A tryptophan on a β-strand is the most distinctive residue of the site considered here, on leucyl/phenylalanyl-tRNA--protein transferase from Betaproteobacteria. The site also includes aliphatic strand residues, several loops and a pair of methionines at the amino terminus.

Target sequence: MMVPVLNPGDPFPPTTNALKDPDGLLAIGGDLSTDTLIRAYRLGIFPWFTQGQPILWWSPNPRLILYPKNLKISRSLRKILRKNTYHVTTNEAFISVVEKCGPKRHNENESWITDEMITAYEKLFGLGIAKSVETWLNGELVGGLYGVSMGGVFFGESMFSLAPDASKVALATYVDVLIKENVTLIDCQVYSAHLSSLGGEMVDRLIFEQMLTELIPALDTQEYKSIQL

Starting minibinder, 84 residues: MKIKEIIKKLMKRFPYYSEYFEEILKEAEKNGDDYKKVVKFAYRKYKNSKSRDAQIALVLFVVYMKRDPDYEDIDFDDFDFDDN

Modelled complex:
Amino acid sequence: MMVPVLNPGDPFPPTTNALKDPDGLLAIGGDLSTDTLIRAYRLGIFPWFTQGQPILWWSPNPRLILYPKNLKISRSLRKILRKNTYHVTTNEAFISVVEKCGPKRHNENESWITDEMITAYEKLFGLGIAKSVETWLNGELVGGLYGVSMGGVFFGESMFSLAPDASKVALATYVDVLIKENVTLIDCQVYSAHLSSLGGEMVDRLIFEQMLTELIPALDTQEYKSIQL
Amino acid sequence: MKIKEIIKKLMKRFPYYSEYFEEILKEAEKNGDDYKKVVKFAYRKYKNSKSRDAQIALVLFVVYMKRDPDYEDIDFDDFDFDDN
Repeated sequence: MMVPVLNPGDPFPPTTNALKDPDGLLAIGGDLSTDTLIRAYRLGIFPWFTQGQPILWWSPNPRLILYPKNLKISRSLRKILRKNTYHVTTNEAFISVVEKCGPKRHNENESWITDEMITAYEKLFGLGIAKSVETWLNGELVGGLYGVSMGGVFFGESMFSLAPDASKVALATYVDVLIKENVTLIDCQVYSAHLSSLGGEMVDRLIFEQMLTELIPALDTQEYKSIQL
Repeated sequence: MKIKEIIKKLMKRFPYYSEYFEEILKEAEKNGDDYKKVVKFAYRKYKNSKSRDAQIALVLFVVYMKRDPDYEDIDFDDFDFDDN
């Protein structure tokens, strides 16, 4: 097993070094600074760990992706969208969305989000890199999603639903925004039957990484702002 | 340091994985300082476990052994016999 332990600021190893068992484990440690997270996402590497674990970095193979243009909207979901029962906003309740995507009833064994990760995403949100989508019903936050936006890619981190189809409403509404902004790829990281049913597909990791290279231009503060805004 | 001491350090540092490290510690207690038997036990039990937590516990165990001067030159891939 050749999983390196990173010091803060260390470069990531090549993703071809990721383990097959557990699938995609690439590195341990490092840091959750904004710079490290940006470097990781650009390489198709993501943090996934829970309370009591060290920082764990992943690049699984294959990768689950969703093309915004290929989103499958069921007839029932389309009907809900036309009724305007829900109100959808962006970036209005980022921390609340992240917290509601965290662990629920059974406590924390299943939670991947920690206080340290919440703090890291809050910093990315302040820079305009992390985004949230909120689904409201009668003034209550009943669904949403959040992720990281870089160039033509949206890295979908998590979603939650407290009312029928509330997370799907958030996603379907946000996909229209993504298409208008020329975002052509949503990264879903790992297999999910839910996202697969919405049109997600598995792709070879090398192909996914080639897409990132093509869709995420060299970092430019001015170009970055126009894409993210 | 002794393999049992490495395992106890892991249990203190990563209490989330204590159930897995306790099983490895019990094996170490049976085999004294015979690290090969203990590592072989851990690979056999956790490498292909359906529990991702068990697989990560194995990774942490190997990482901490590899960082110790007494074990740094061991090729732990020699213990990965899980076929399919």

All the complexes are computer models, so the binding outcomes drawn from them are predictions rather than measurements. Each candidate is made from, and compared with, the best design so far, called the baseline. Changes are always to the binder, which begins without a reliable placement on the target.

The first candidate combines Tyr43Phe in helix 3 with Leu60Glu in helix 4, and it ranks lower. One change removes a hydroxyl, while the other puts a charge in place of a hydrophobic side chain. Neither design docks convincingly, so contacts cannot explain the result.

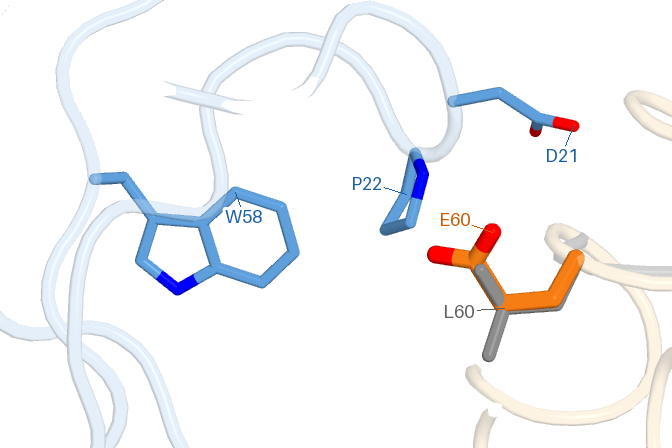
Leu60Glu near target Asp21, Pro22 and Trp58, with the old binder laid onto the new pose, the old side chain gray, the new one orange and target residues blue. These views use one predicted model apiece and draw its polar contacts as dashes; only those that persist from model to model count as bonds in the text.

Pairing Lys47Asn, in a loop, with Leu60Trp also ranks lower. The binder loses a positive charge and gains a bulky ring, but its placement remains uncertain, and the two effects cannot be separated.

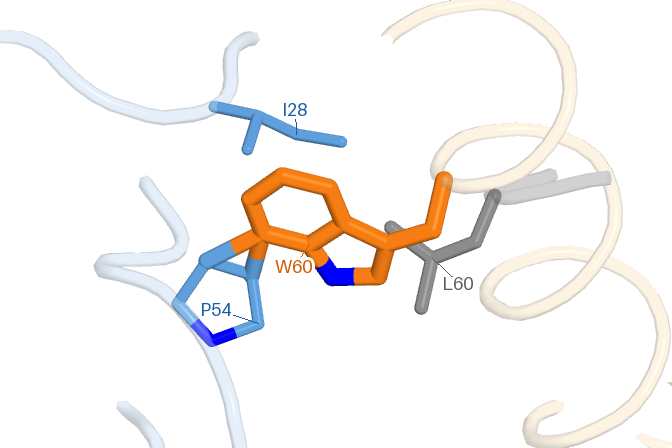
Leu60Trp beside target Ile28 and Pro54.

Phe14Asn, another loop change, lowers the ranking. A small polar amide offers less surface to bury than a phenyl ring, though there are no dependable contacts to test this explanation.

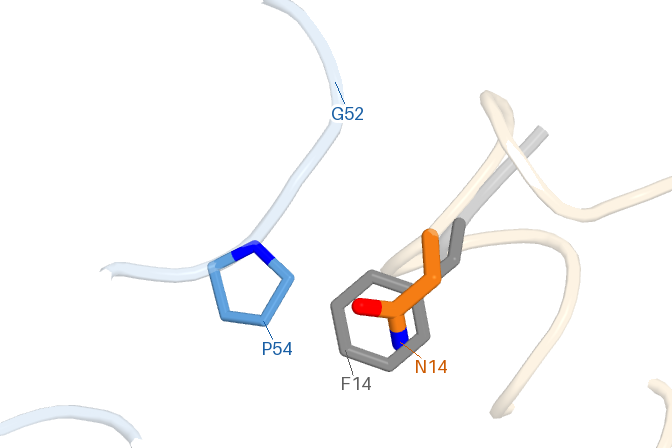
Phe14Asn beside target Gly52 and Pro54.

With Tyr43Phe and the helix 4 change Arg67Gln, the candidate ranks higher and becomes the baseline. The binder now has a defined placement, in which Phe43 grazes target Met1 and Gln67 grazes target Val5. Shedding a hydroxyl and a charge may suit these nonpolar neighbors. Neither change earns the credit alone, and Tyr43Phe was not enough when paired with Leu60Glu.

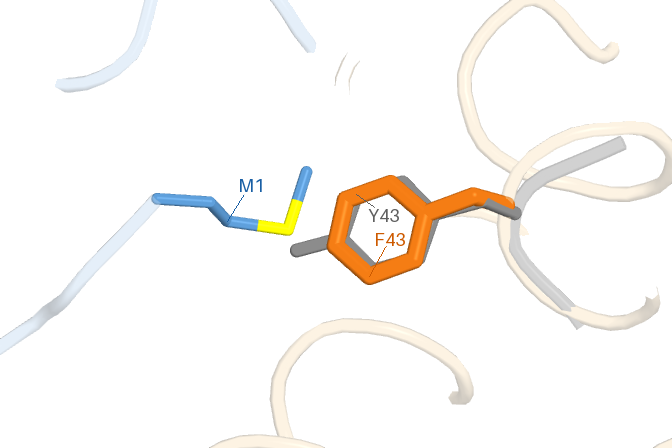
Tyr43Phe beside target Met1.

Val62Ser, in helix 4, ranks lower than this baseline. The valine lightly touches target Met1 and Met2, whereas the serine version cannot be placed reliably. A small hydroxyl side chain is probably a poor partner for methionines.

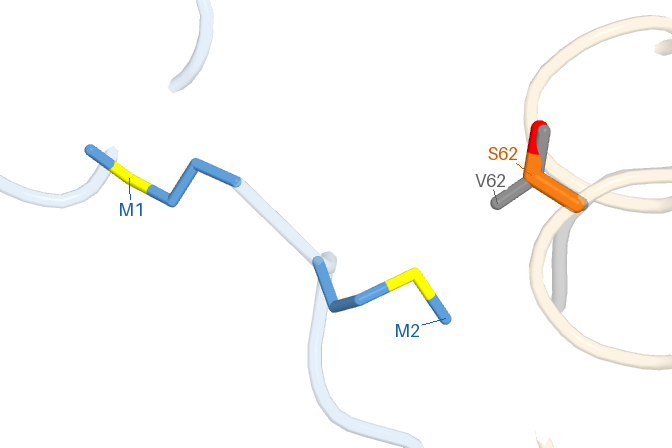
Val62Ser with target Met1 and Met2.

Earlier in the same helix, Arg52Lys gives a lower rank. Arginine lies against target Trp48 and Trp58, and with lysine the docking becomes uncertain. Both are positive, which suggests that shape matters: arginine's flat guanidinium group can rest on an indole ring as lysine's amine cannot.

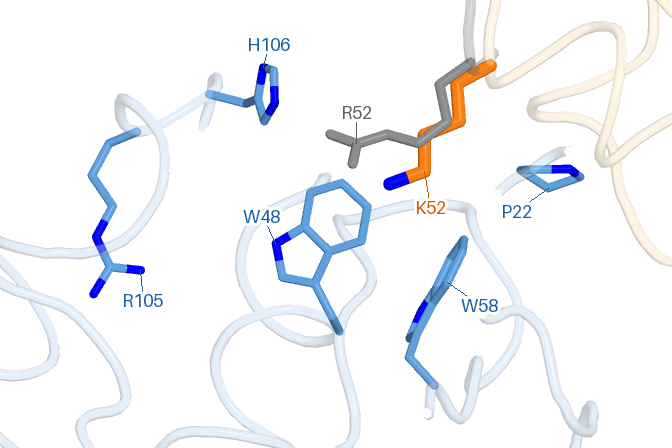
Arg52Lys among target Pro22, Trp48, Trp58, Arg105 and His106.

The Arg52Tyr candidate ranks lower too. Arginine's packing against the target tryptophans gives way to an unsettled complex. Apparently a flat ring alone is no better a substitute than a charge alone.

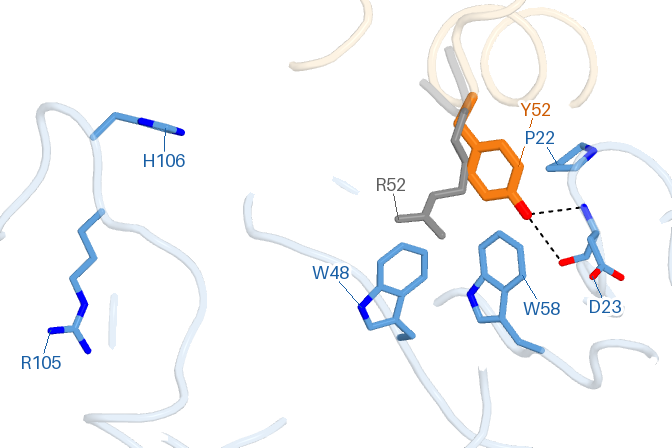
Arg52Tyr with nearby target residues, including Pro22, Trp48 and Trp58.

Ile56Val and Lys66Gln, both in helix 4, together rank lower. In the baseline, Ile56 rests on target Trp58 and Lys66 on target Met2. Shortening both side chains leaves no trustworthy placement, but the pair does not reveal which change is responsible.

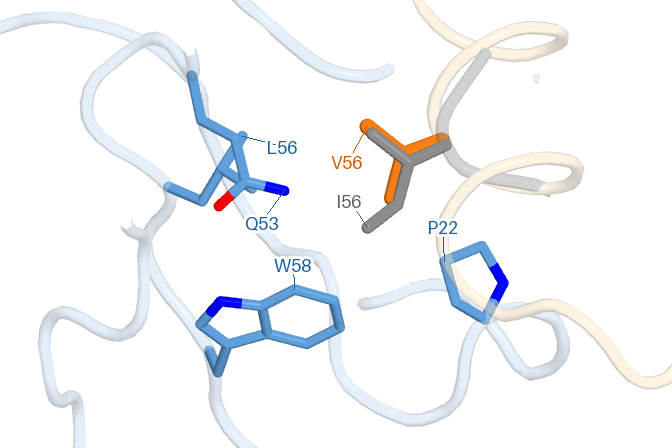
Ile56Val among target Pro22, Gln53, Leu56 and Trp58.

Leu60Met ranks far lower. Leucine only brushes target Ile28, yet with methionine the binder loses its defined position. A branched side chain may fit better than a flexible one, although so light a contact does not explain so large a drop.

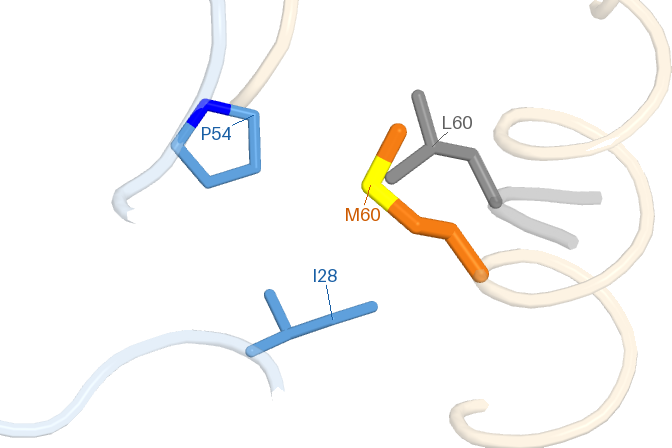
Leu60Met beside target Ile28 and Pro54.

The loop change Pro15Thr ranks far higher and is carried forward. Proline has no consistent target contact, whereas Thr15 and its neighbor Tyr16 both form main-chain hydrogen bonds with the backbone of target Gly52. Proline restricts the backbone and lacks an amide hydrogen, so replacing it plausibly frees the loop to pair with the target. Elsewhere, binder Tyr64 gains packing on target Val5, while binder Val59 loses its packing on target Val3.

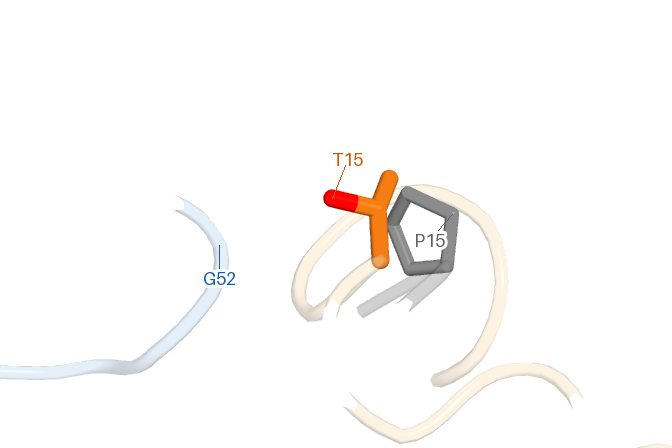
Pro15Thr beside target Gly52.

With Lys47Trp, the design ranks far lower. The loop lysine lies against target Met1, and the tryptophan version has no dependable placement. A slender, flexible chain may fit alongside the methionine where a rigid double ring cannot.

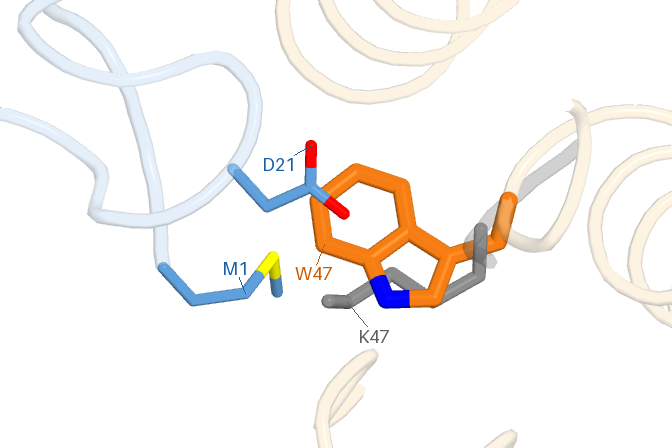
Lys47Trp with target Met1 and Asp21.

Ile56Met also ranks far lower. In this baseline the isoleucine sits against target Leu56 and Trp58, an arrangement that methionine leaves in doubt. Its longer, unbranched chain may be hard to accommodate against these strand residues.

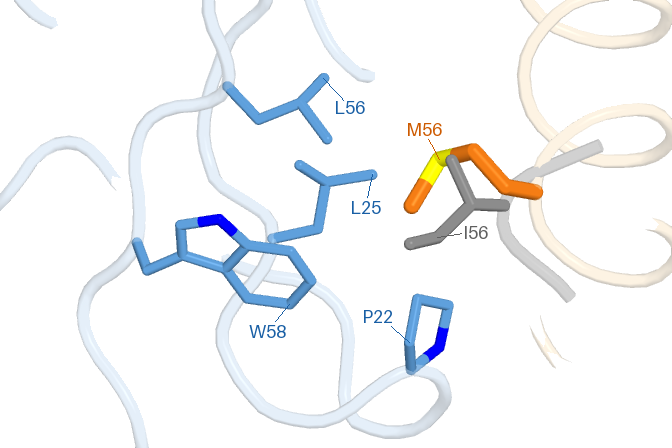
Ile56Met among target Pro22, Leu25, Leu56 and Trp58.

Ile56Val, now on its own, ranks higher and joins the baseline. Valine keeps the contact with target Leu56 and trades target Trp58 for Pro22, while binder Leu60 settles onto target Ile28. A smaller side chain that retains its β-branch may let the helix sit more snugly. The same change ranked lower alongside Lys66Gln and before Pro15Thr, so its value seems to depend on the surrounding sequence.

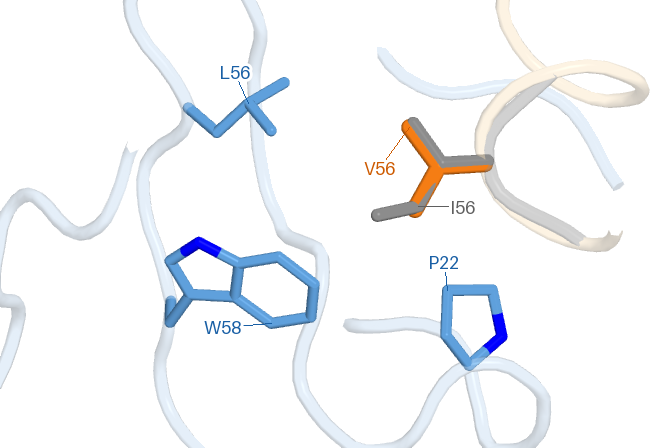
Ile56Val with target Pro22, Leu56 and Trp58.

Combining Val63Thr and Lys66Gln in helix 4 leaves the rank about the same, and the baseline stands. Val63 packs against target Met2, whereas threonine only skims target Met2, Val3 and Val5. Gln66 keeps lysine's contact with target Met2, suggesting that this contact does not need a charge.

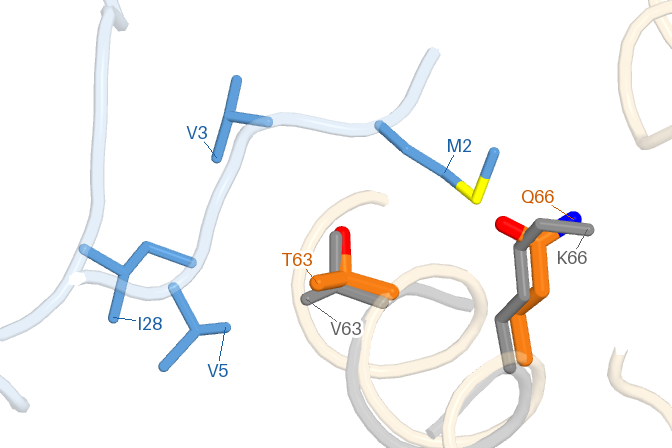
Val63Thr and Lys66Gln with target Met2, Val3, Val5 and Ile28.

Val63Thr alone ranks about level with the baseline and is not kept. Packing on target Met2 again becomes a light touch on target Met2, Val3 and Val5. Threonine's resemblance to valine in shape may explain the tolerance. Comparison with the previous candidate implies that Lys66Gln has little effect here.

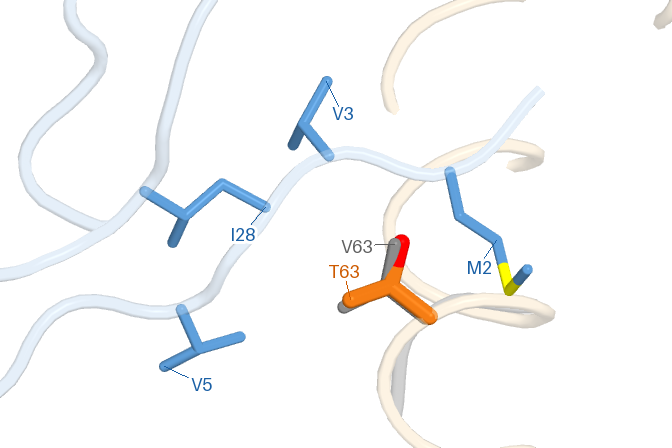
Val63Thr with target Met2, Val3, Val5 and Ile28.

A candidate carrying Arg52Tyr and Val62Arg ranks far lower. It replaces the arginine on target Trp48 and Trp58, and puts a long, charged side chain where valine meets target Met1 and Met2. No clear docking survives. Either change could contribute, since substitutions at each position have already lowered the rank.

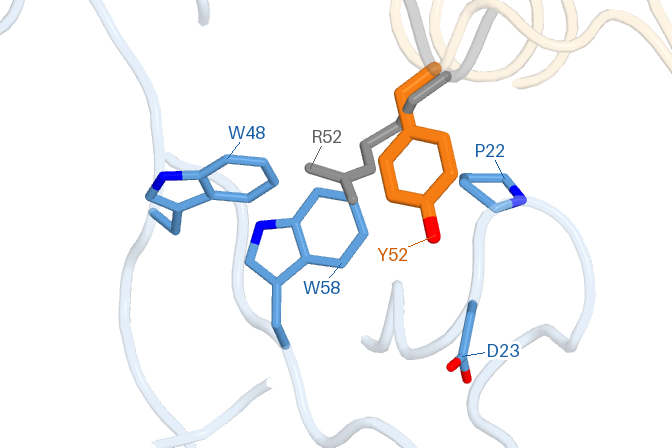
Arg52Tyr with target Pro22, Asp23, Trp48 and Trp58.

Glu19Lys, in helix 2, makes little difference to the ranking and is set aside. Neither side chain has a lasting contact with the target, which probably explains why the charge can be reversed.

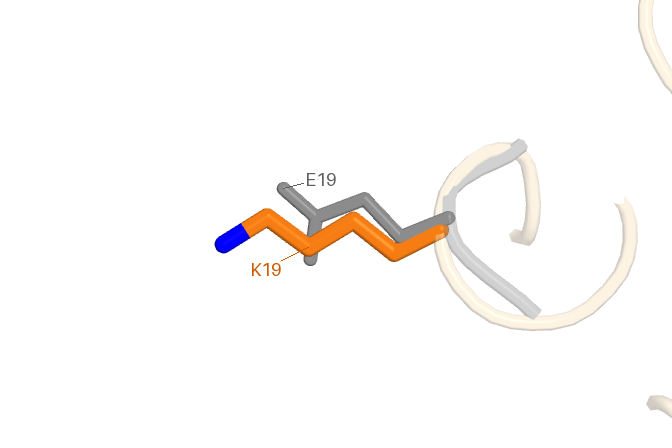
Glu19Lys, with no target residue close enough to be drawn.

Asp53Ala, in helix 4, ranks about the same, so the baseline stays. Aspartate just reaches target Gln53, and alanine makes no consistent contact. That marginal interaction appears to be dispensable.

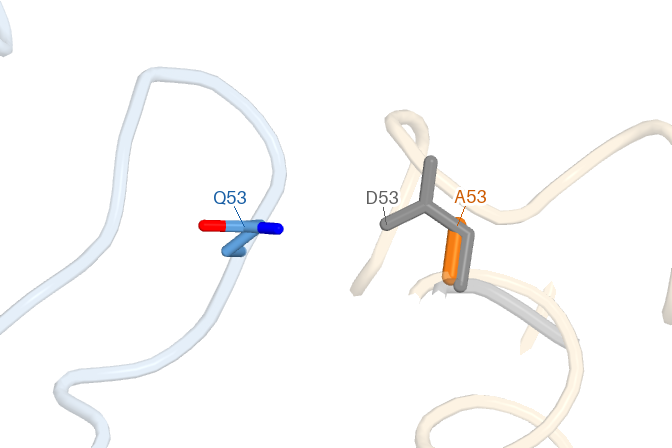
Asp53Ala beside target Gln53.

The best design overall carries Pro15Thr, Tyr43Phe, Ile56Val and Arg67Gln. It ranks far higher than the start, and its interface is predicted with confidence.

Final sequence: MKIKEIIKKLMKRFTYYSEYFEEILKEAEKNGDDYKKVVKFAFRKYKNSKSRDAQVALVLFVVYMKQDPDYEDIDFDDFDFDDN

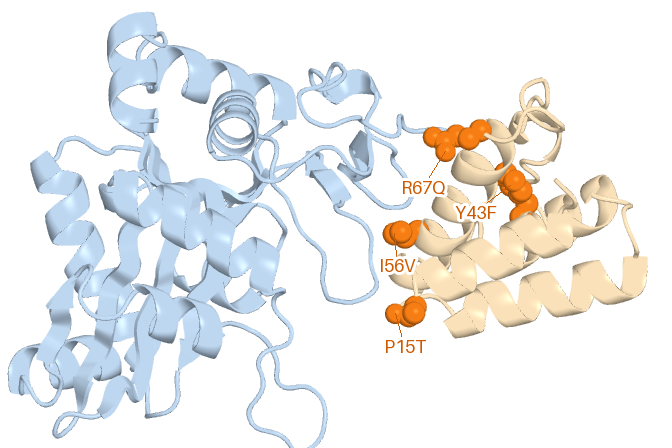
The whole final complex, with the target pale blue, the binder pale orange and side chains that differ from the start shown as orange spheres.

Against this target, the predictions favor a largely hydrophobic helix face with arginine at binder position 52, lying on target Trp48 and Trp58. Neither lysine nor tyrosine replaces it. Position 56 does best with a compact valine against target Pro22 and Leu56, and position 60 with leucine against target Ile28 and Pro54. Methionine is strongly disfavored at both. Binder Gln55 meets target Asp21 and Pro22, and binder Val59 meets target Leu19 and Leu25, though neither position is varied.

At the target's amino terminus, the models favor close packing. Binder Phe43, Lys47, Leu58 and Val62 surround target Met1, binder Val62, Val63 and Lys66 cover target Met2, and binder Tyr64 rests on target Val5. Threonine at 63 is tolerated, with or without glutamine at 66. Tryptophan at 47 and serine at 62 are best avoided, and arginine at 62 is suspect.

The predictions also favor a binder loop whose backbone at positions 15 and 16 can hydrogen-bond to target Gly52. Aromatic binder residues accompany this pairing: Phe14 lies on target Pro54, Tyr16 on target Thr50, Gly52 and Gln53, and Tyr17 both packs against and hydrogen-bonds to target Gln53. For predicted binding, this loop does best with its rings retained and with threonine rather than proline at position 15.